# Designing a minibinder for a YqgE/AlgH family protein

The target is a YqgE/AlgH family protein from unclassified Betaproteobacteria.

Target sequence: MKLWWALAVLVYAAVAQAQEPSEPNGLLLIAKPDLLDPNFRETVVLVTQAPDYSTVGVILNRPTSARHERTGEPIYGGGPVMPRTLVALFRSDEPPEAPAFHVLKRVYLSMHPDNIERLLARPARRFRLFAGFSGWAPRQLEAEMRRDGWYVLAANEELVFRKETAGMWRELLERARGERTQRKNVTNVAIRRWHDAARNSAVAPLSIQQVYSKP

Its binding site combines a hydrophobic patch (V81, M82, F101, M111, F133), a strand and loop running from G135 to R139, and polar residues such as D52 and Q140. The binder is a helical protein of 73 residues.

Starting binder: MSLEEKIKFLKRMIEILEKYLEELEEMIEEAKKSGEGTAGLNEIWAALRFIIWQLEYTLYKLEKEKREEEEEE

The two are predicted to dock like this:
């Protein structure tokens, strides 16, 4: 508890000073064939690390038959947490006003109603909607990665906004396996970069707009 | 409820929920030590953390509103 409050104080102090924009920290996880958890079997998951070292993610390749009532936009199953809660992945040239995770240079993930309402009223050029999300307590995903349950790939806008997701898991699984001779080095670099971004976010790049909406 | 009463209530609520979040983390560690799966506990942890984030944002908005009222006086 005291450590968490100290982290919160550091975040507010950093925002009060002119701060650099947060660094995006999104990664793709590709479930290995022997990952048997029915929530994640055969999935491609976009993940981002929160300042407390917990992980938030959305499953990219589980379309549903549901569409958003007002926009007709397809809804994907993002994960088992809060399965009736809407989550949005969207492109934005400016940081959103309500809390959001900075996934790629101009790509944000948010489960905050204010961001979602603004997006639905004025749709971003590229966006996707999810019902529910995926979550891991602090350091739990790192343990799963060490137990070799996931391949790790760099995320990019084409992959995260891809609408035709049938075959996506097998395609990315083959890509990850085809890079097997370099897999250890790529995985370690991606994990190290993700840890470095999270440490920098805890000290430098955590803005209220990215974790808590507003000054 | 007055603005100040709402702020006090939210702070108390967050504090209580953070204690449960810590208990869940302990349960997750115990499950790992016994070789049990942790997926269900991680889902509950994530749901609770999400609720706390929403409460923290609401608290931030109310504290901003209180400061603005004090400046107008």
């Amino acid at each position: 508890m005291k450590l968490w409050w100290a982290l919160a104080v550091l975040v507010y102090a950093a925002v009060a000073q002119a701060q650099e924009p947060s660094e995006p920290n999104g990664l793709l996880l590709i479930a290995k064939p022997d990952l048997l958890d029915p929530n994640f079997r055969e999935t491609v998951v976009l993940v981002t690390q929160a300042p407390d070292y917990s992980t938030v993610g959305v499953i990219l390749n589980r379309p549903t038959s549901a569409r958003h009532e007002r926009t007709g936009e397809p809804i994907y199953g993002g994960g088992p947490v809060m399965p009736r809660t809407l989550v949005a992945l969207f492109r934005s040239d400016e940081p959103p006003e309500a809390p959001a995770f900075h996934v790629l240079k101009r790509v944000y993930l948010s489960m905050h109603p204010d961001n979602i309402e603004r997006l639905l009223a004025r749709p971003a050029r590229r966006f996707r909607l999810f019902a529910g999300f995926s979550g891991w307590a602090p350091r739990q995903l790192e343990a799963e990665m060490r137990r070799d349950g996931w391949y790790v790939l760099a995320a990019n806008e084409e992959l995260v906004f891809r609408k035709e997701t049938a075959g996506m898991w097998r395609e990315l699984l083959e890509r990850a396996r085809g890079e097997r001779t370099q897999r250890k080095n790529v995985t370690n670099v991606a994990i190290r970069r993700w840890h470095d971004a999270a440490r920098n976010s805890a000290v430098a790049p955590l803005s209220i707009q990215q974790v808590y909406s507003k000054p | 409820m007055s603005l100040e009463e709402k702020i006090k209530f939210l702070k108390r609520m967050i504090e209580i929920l953070e204690k449960y979040l810590e208990e869940l983390e302990e349960m997750i560690e115990e499950a790992k030590k016994s070789g049990e799966g942790t997926a269900g506990l991680n889902e509950i942890w994530a749901a609770l953390r999400f609720i706390i984030w929403q409460l923290e944002y609401t608290l931030y908005k109310l504290e901003k509103e209180k400061r603005e009222e004090e400046e107008e006086e």

All structures and binding effects here are computed and would need confirming by experiment. Each mutant is compared with the template, meaning the best design so far.

## E43Q

The E43Q mutant's predicted affinity for the target increases. On binder helix 2, E43 hydrogen-bonds to target N39 and lies against P80 and V81. Glutamine keeps only P80, but the binder shifts, bringing its E25 against target P138. Removing a charge beside nonpolar residues may help. This mutant becomes the template.

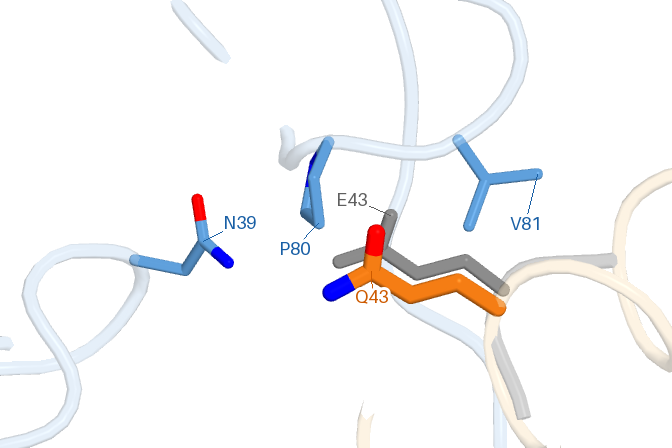
E43Q, with the old side chain gray, the new one orange, and target N39, P80 and V81 blue. Here and below, any dashes link polar atoms that lie close in one sampled model; the text follows the consensus of the predictions, so the two can differ.

## Q54F

The model says Q54F weakens the interface. On helix 2, Q54 grazes target M111, H112 and P113. Phenylalanine settles against P113 and the binder moves, suggesting that the ring does not fit easily in this template. The mutation is dropped.

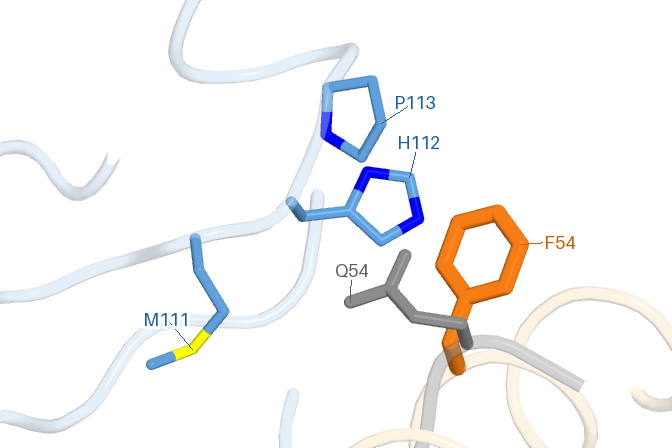
Q54F beside target M111, H112 and P113.

## G35S and N42T

Two mutations are made, G35S and N42T, and predicted binding declines sharply. Binder loop position 35 has no lasting target contact either way. On helix 2, N42 hydrogen-bonds to the backbone of target A137. Threonine bonds to Q140 instead, while binder I28 and E29 lose hold of that residue. The lost backbone bond is a plausible cause, though neither mutation is tested alone. The template stays.

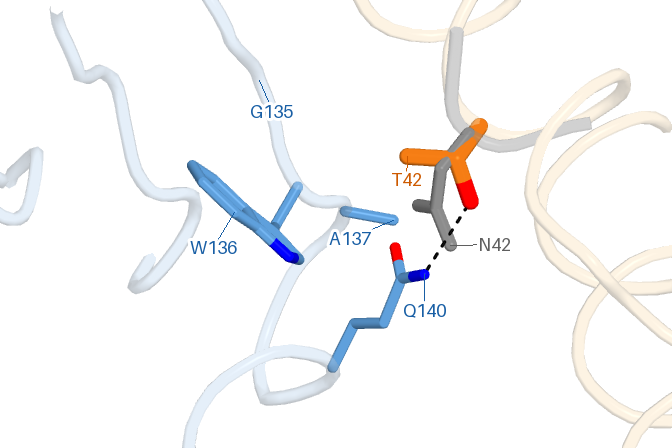
N42T beside target G135, W136, A137 and Q140.

## E25H and K32Q

Once E25H and K32Q are made, the modelled interaction is strengthened. Both sit on helix 1. Histidine keeps the glutamate's contact with target P138 and adds a hydrogen bond to its backbone. Where K32 only skims target Q140 and A143, glutamine hydrogen-bonds to Q140, although binder E29 loses its own bond there. Either new bond could contribute, and both mutations are carried forward.

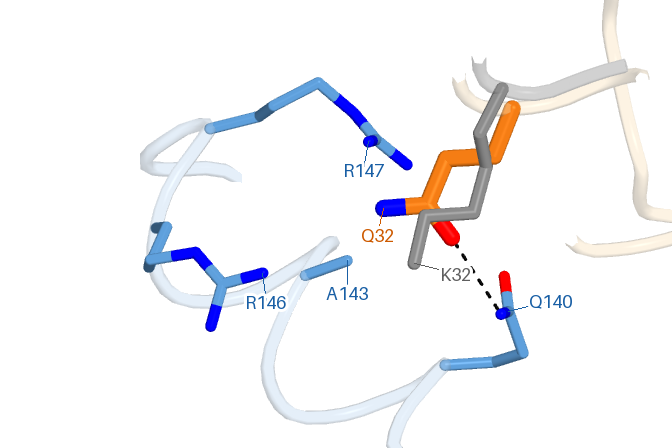
K32Q beside target Q140, A143, R146 and R147.

## H25T, A47P and Q54L

Predicted binding after H25T, A47P and Q54L is far worse than the template's. Threonine loses the backbone bond to target P138. On helix 2, faint contacts become closer ones, P47 with target V81 and M82, and L54 with H112, but binder N42 loses A137 and Q140. Proline lacks the amide hydrogen a helix needs and may distort this stretch. All three are discarded.

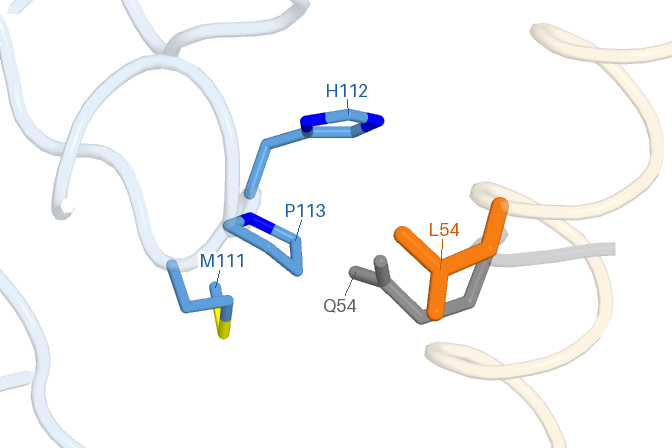
Q54L beside target M111, H112 and P113.

## F50I

The F50I mutant's computed affinity is roughly maintained. From helix 2, F50 reaches target M82, T85, M111 and F133. The smaller isoleucine keeps M111 and F133, while binder W53 sheds some contacts. An aromatic ring seems unnecessary here, but without a gain the template stays.

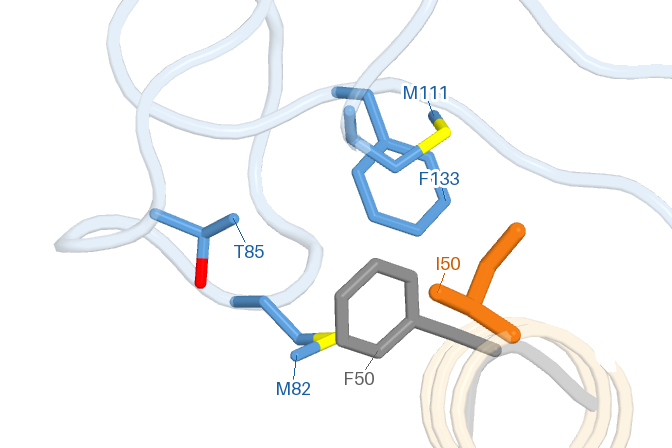
F50I among target M82, T85, M111 and F133.

## A46S, F50I and Q54F

According to the model, A46S, F50I and Q54F together strengthen the interface. On helix 2, serine lies against target V81 and G135 as alanine does, while offering a hydroxyl. I50 trades target M82 and T85 for F101, and F54 rests on M111, H112 and P113, which glutamine only brushes.

Alone, F50I is neutral and Q54F is unfavorable on an earlier template. The gain may therefore come from serine, or from the side chains fitting better in combination. All three enter the template.

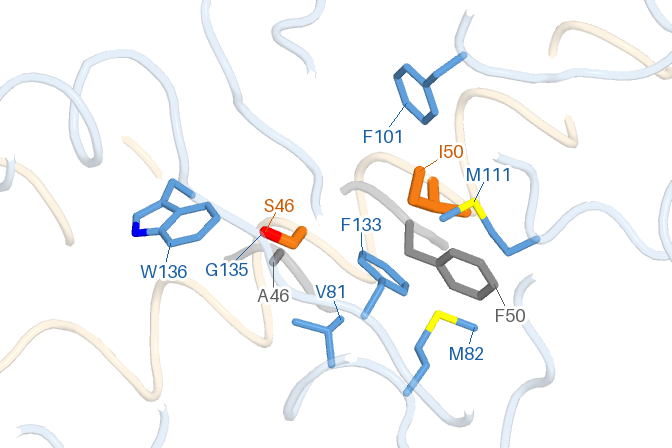
F50I and A46S among target V81, F101, M111, F133 and G135.

## E29W, Q32M and W45V

The binder receives E29W, Q32M and W45V, and the predicted outcome is a steep decline. In the template, E29 forms a salt bridge with target R139, Q32 bonds to Q140, and W45 on helix 2 covers target S54, A137 and P138. None of the replacements holds a steady contact. The binder shifts, and its H25 and N42 lose their backbone bonds. These losses probably add up, and the mutant is set aside.

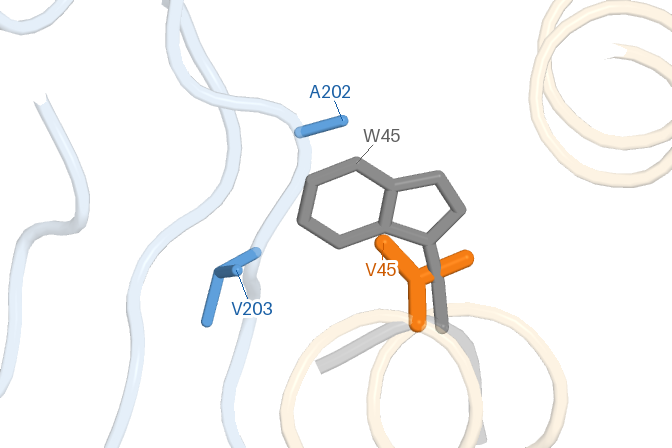
W45V with target A202 and V203, the old binder superimposed on the new pose.

## L21E, Q43K and A47S

With L21E, Q43K and A47S in place, the computed interaction is severely undermined. Position 21 has no stable target contact before or after. K43 keeps target P80 but loses V81, S47 touches M82 as alanine does, and the binder moves. These modest changes hardly explain the drop; replacing leucine with a charge might disturb the binder's own core. The template stands.

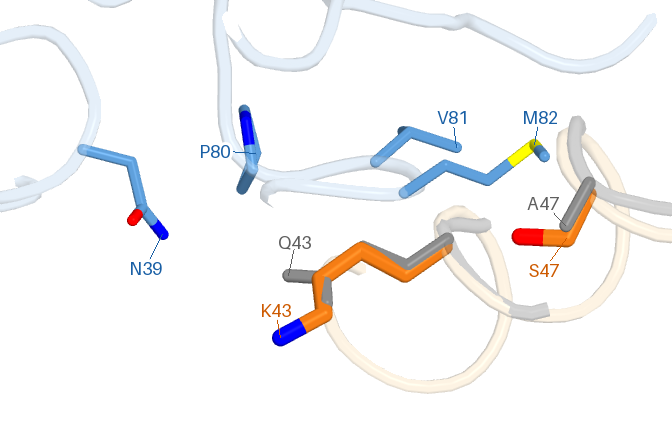
Q43K and A47S beside target N39, P80, V81 and M82.

## I52F

Expected binding after I52F is on par with the template's. Neither side chain at this helix 2 position consistently engages the target, which probably explains the tolerance. Isoleucine stays.

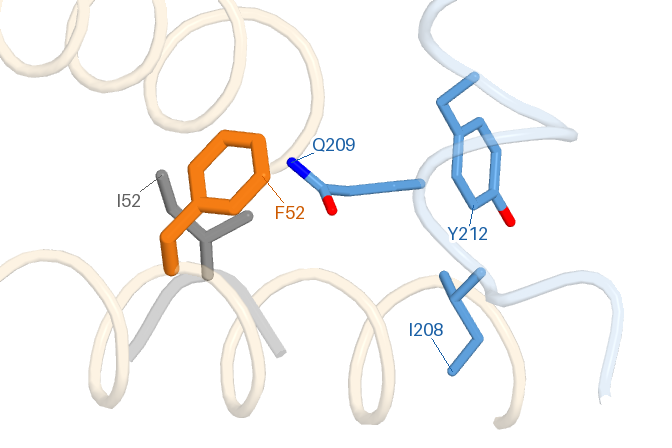
I52F with target I208, Q209 and Y212.

## W45S

The W45S mutant's predicted affinity decreases. Tryptophan spans target S54, A137 and P138, whereas serine scarcely reaches A137. Binder H25 also loses its bond to P138, and binder F54 its contact with P113. This single mutation suggests that the broad ring both covers the target loop and steadies other contacts. W45 is retained.

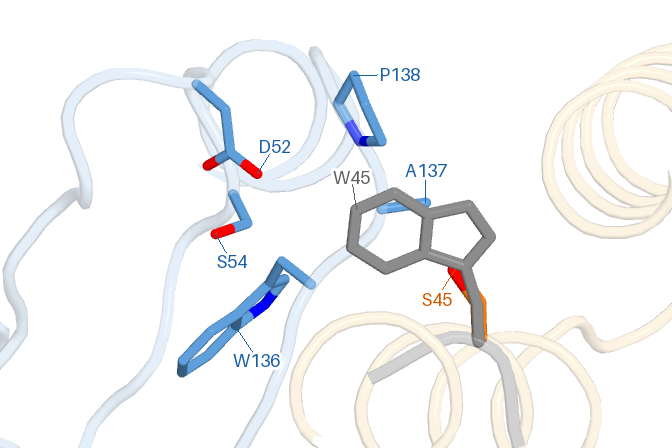
W45S beside target S54, A137 and P138.

## E29M, N42R and I50Q

The model finds that E29M, N42R and I50Q greatly weaken the interface. Methionine gives up the salt bridge to target R139. Arginine reaches target G135 and W136 and pairs with E144, but the A137 backbone bond disappears, as does binder H25's bond to P138. Glutamine loses target F101 and puts a polar amide against M111 and F133. The new salt bridge apparently cannot compensate, and none is kept.

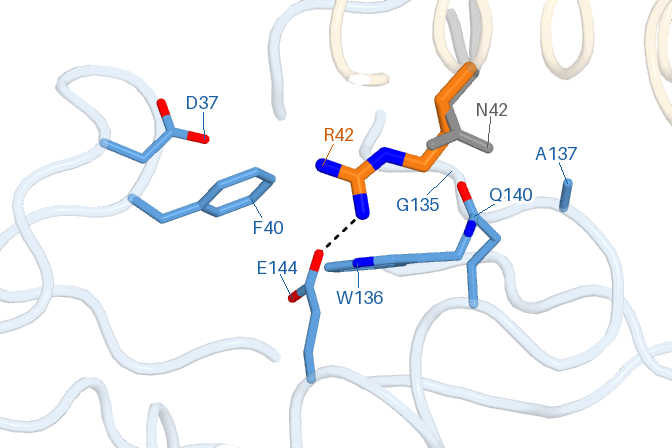
N42R among target G135, W136, A137, Q140 and E144.

## R49K and Y60L

R49K and Y60L are introduced, with essentially no change in predicted binding. Both lie on helix 2. Lysine preserves the salt bridge to target D52 but loses arginine's contacts with I208 and Y212. Leucine gives up tyrosine's contact with target P205 and only grazes V211. Those lost contacts appear dispensable. The template is unchanged.

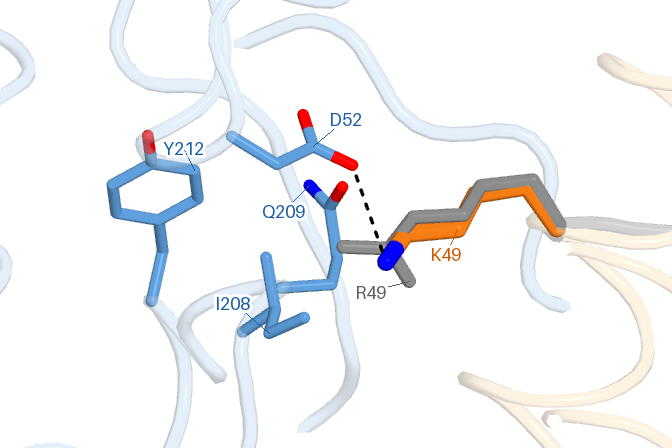
R49K with target D52, I208, Q209 and Y212.

## W53I

Once W53I is made, the interaction is predicted to strengthen. On helix 2, tryptophan touches target P99, A100, F101 and A202. Isoleucine keeps P99 and picks up I208, while binder I50 gains target M82. A compact hydrophobic residue may let the helix seat more snugly. This mutant becomes the template.

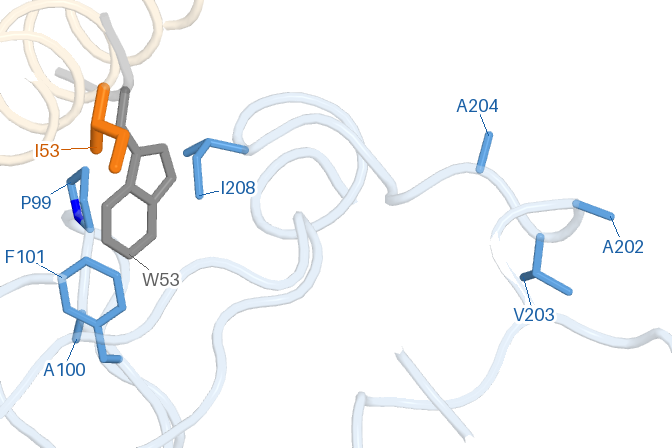
W53I among target P99, A100, F101, A202 and I208.

## F54S, E56N and Y57R

Modelled binding after F54S, E56N and Y57R is much worse than the template's. Along the template's helix 2, F54 covers target M111 to P113, E56 skims I208 and Q209, and Y57 lies across E97 to P99 and H112. The mutant cannot be placed reliably on the target, so its contacts are unknown. Losing both aromatic surfaces is a plausible cause. The mutations are dropped.

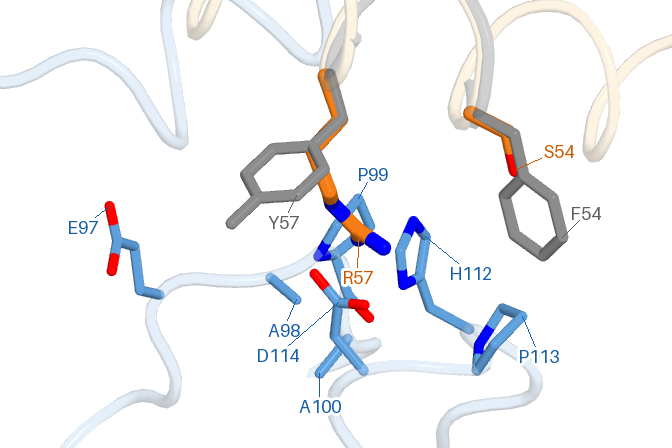
Y57R and F54S, superimposed on the template's pose, with target E97, P99, H112 and P113.

## R49K

With R49K alone, computed affinity is about maintained. Both side chains form a salt bridge with target D52, suggesting that either positive group serves. Arginine stays.

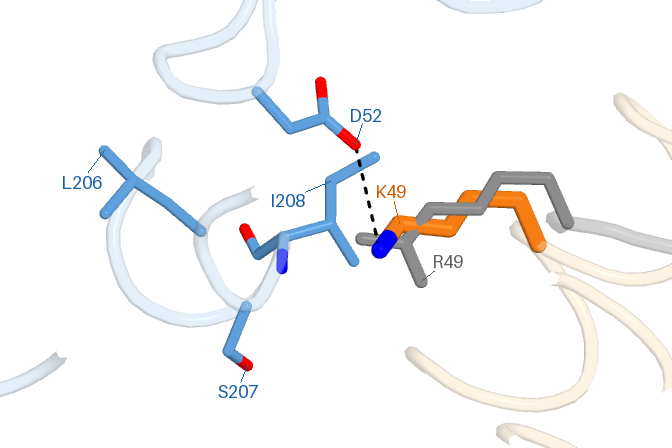
R49K with target D52, L206, S207 and I208.

## What the target wants from a binder

The best design carries E25H, K32Q, E43Q, A46S, F50I, W53I and Q54F. It is predicted to bind far better than the starting binder, with a confidently modelled interface.

Final binder: MSLEEKIKFLKRMIEILEKYLEELHEMIEEAQKSGEGTAGLNQIWSALRIIIIFLEYTLYKLEKEKREEEEEE

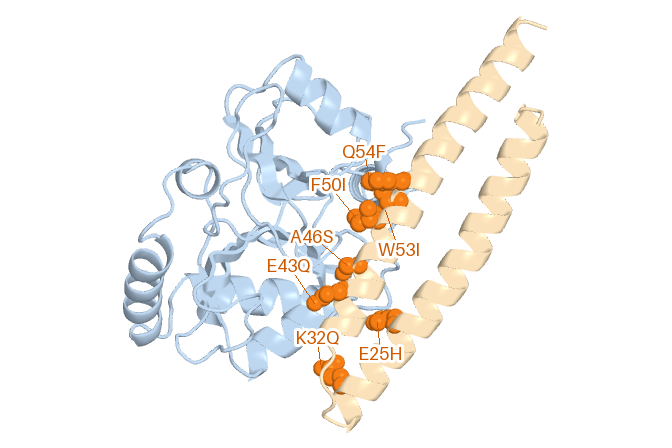
The final complex, with the target pale blue, the binder pale orange and the mutated side chains as orange spheres.

The predictions favor polar side chains that reach the target's exposed backbone. In the final model, binder H25 bonds to P138, N42 to A137, and S46 to G135 and W136, with the large W45 ring alongside. Binder Q32 bonds to target Q140, and neutral Q43 is preferred to glutamate beside P80. Complementary charges surround these contacts: binder E29 pairs with target R139, R49 or lysine with D52, and K61 with D114.

Over the hydrophobic patch and its edges, they favor compact nonpolar residues at binder positions 50 and 53, next to aromatic F54 and Y57, although F54 is favored only in combination.

They argue directly against shrinking W45 to serine. Less certainly, because the mutations come in groups, they also disfavor replacing N42, putting proline in helix 2, placing a charge at 21, or making 50, 54 and 57 polar.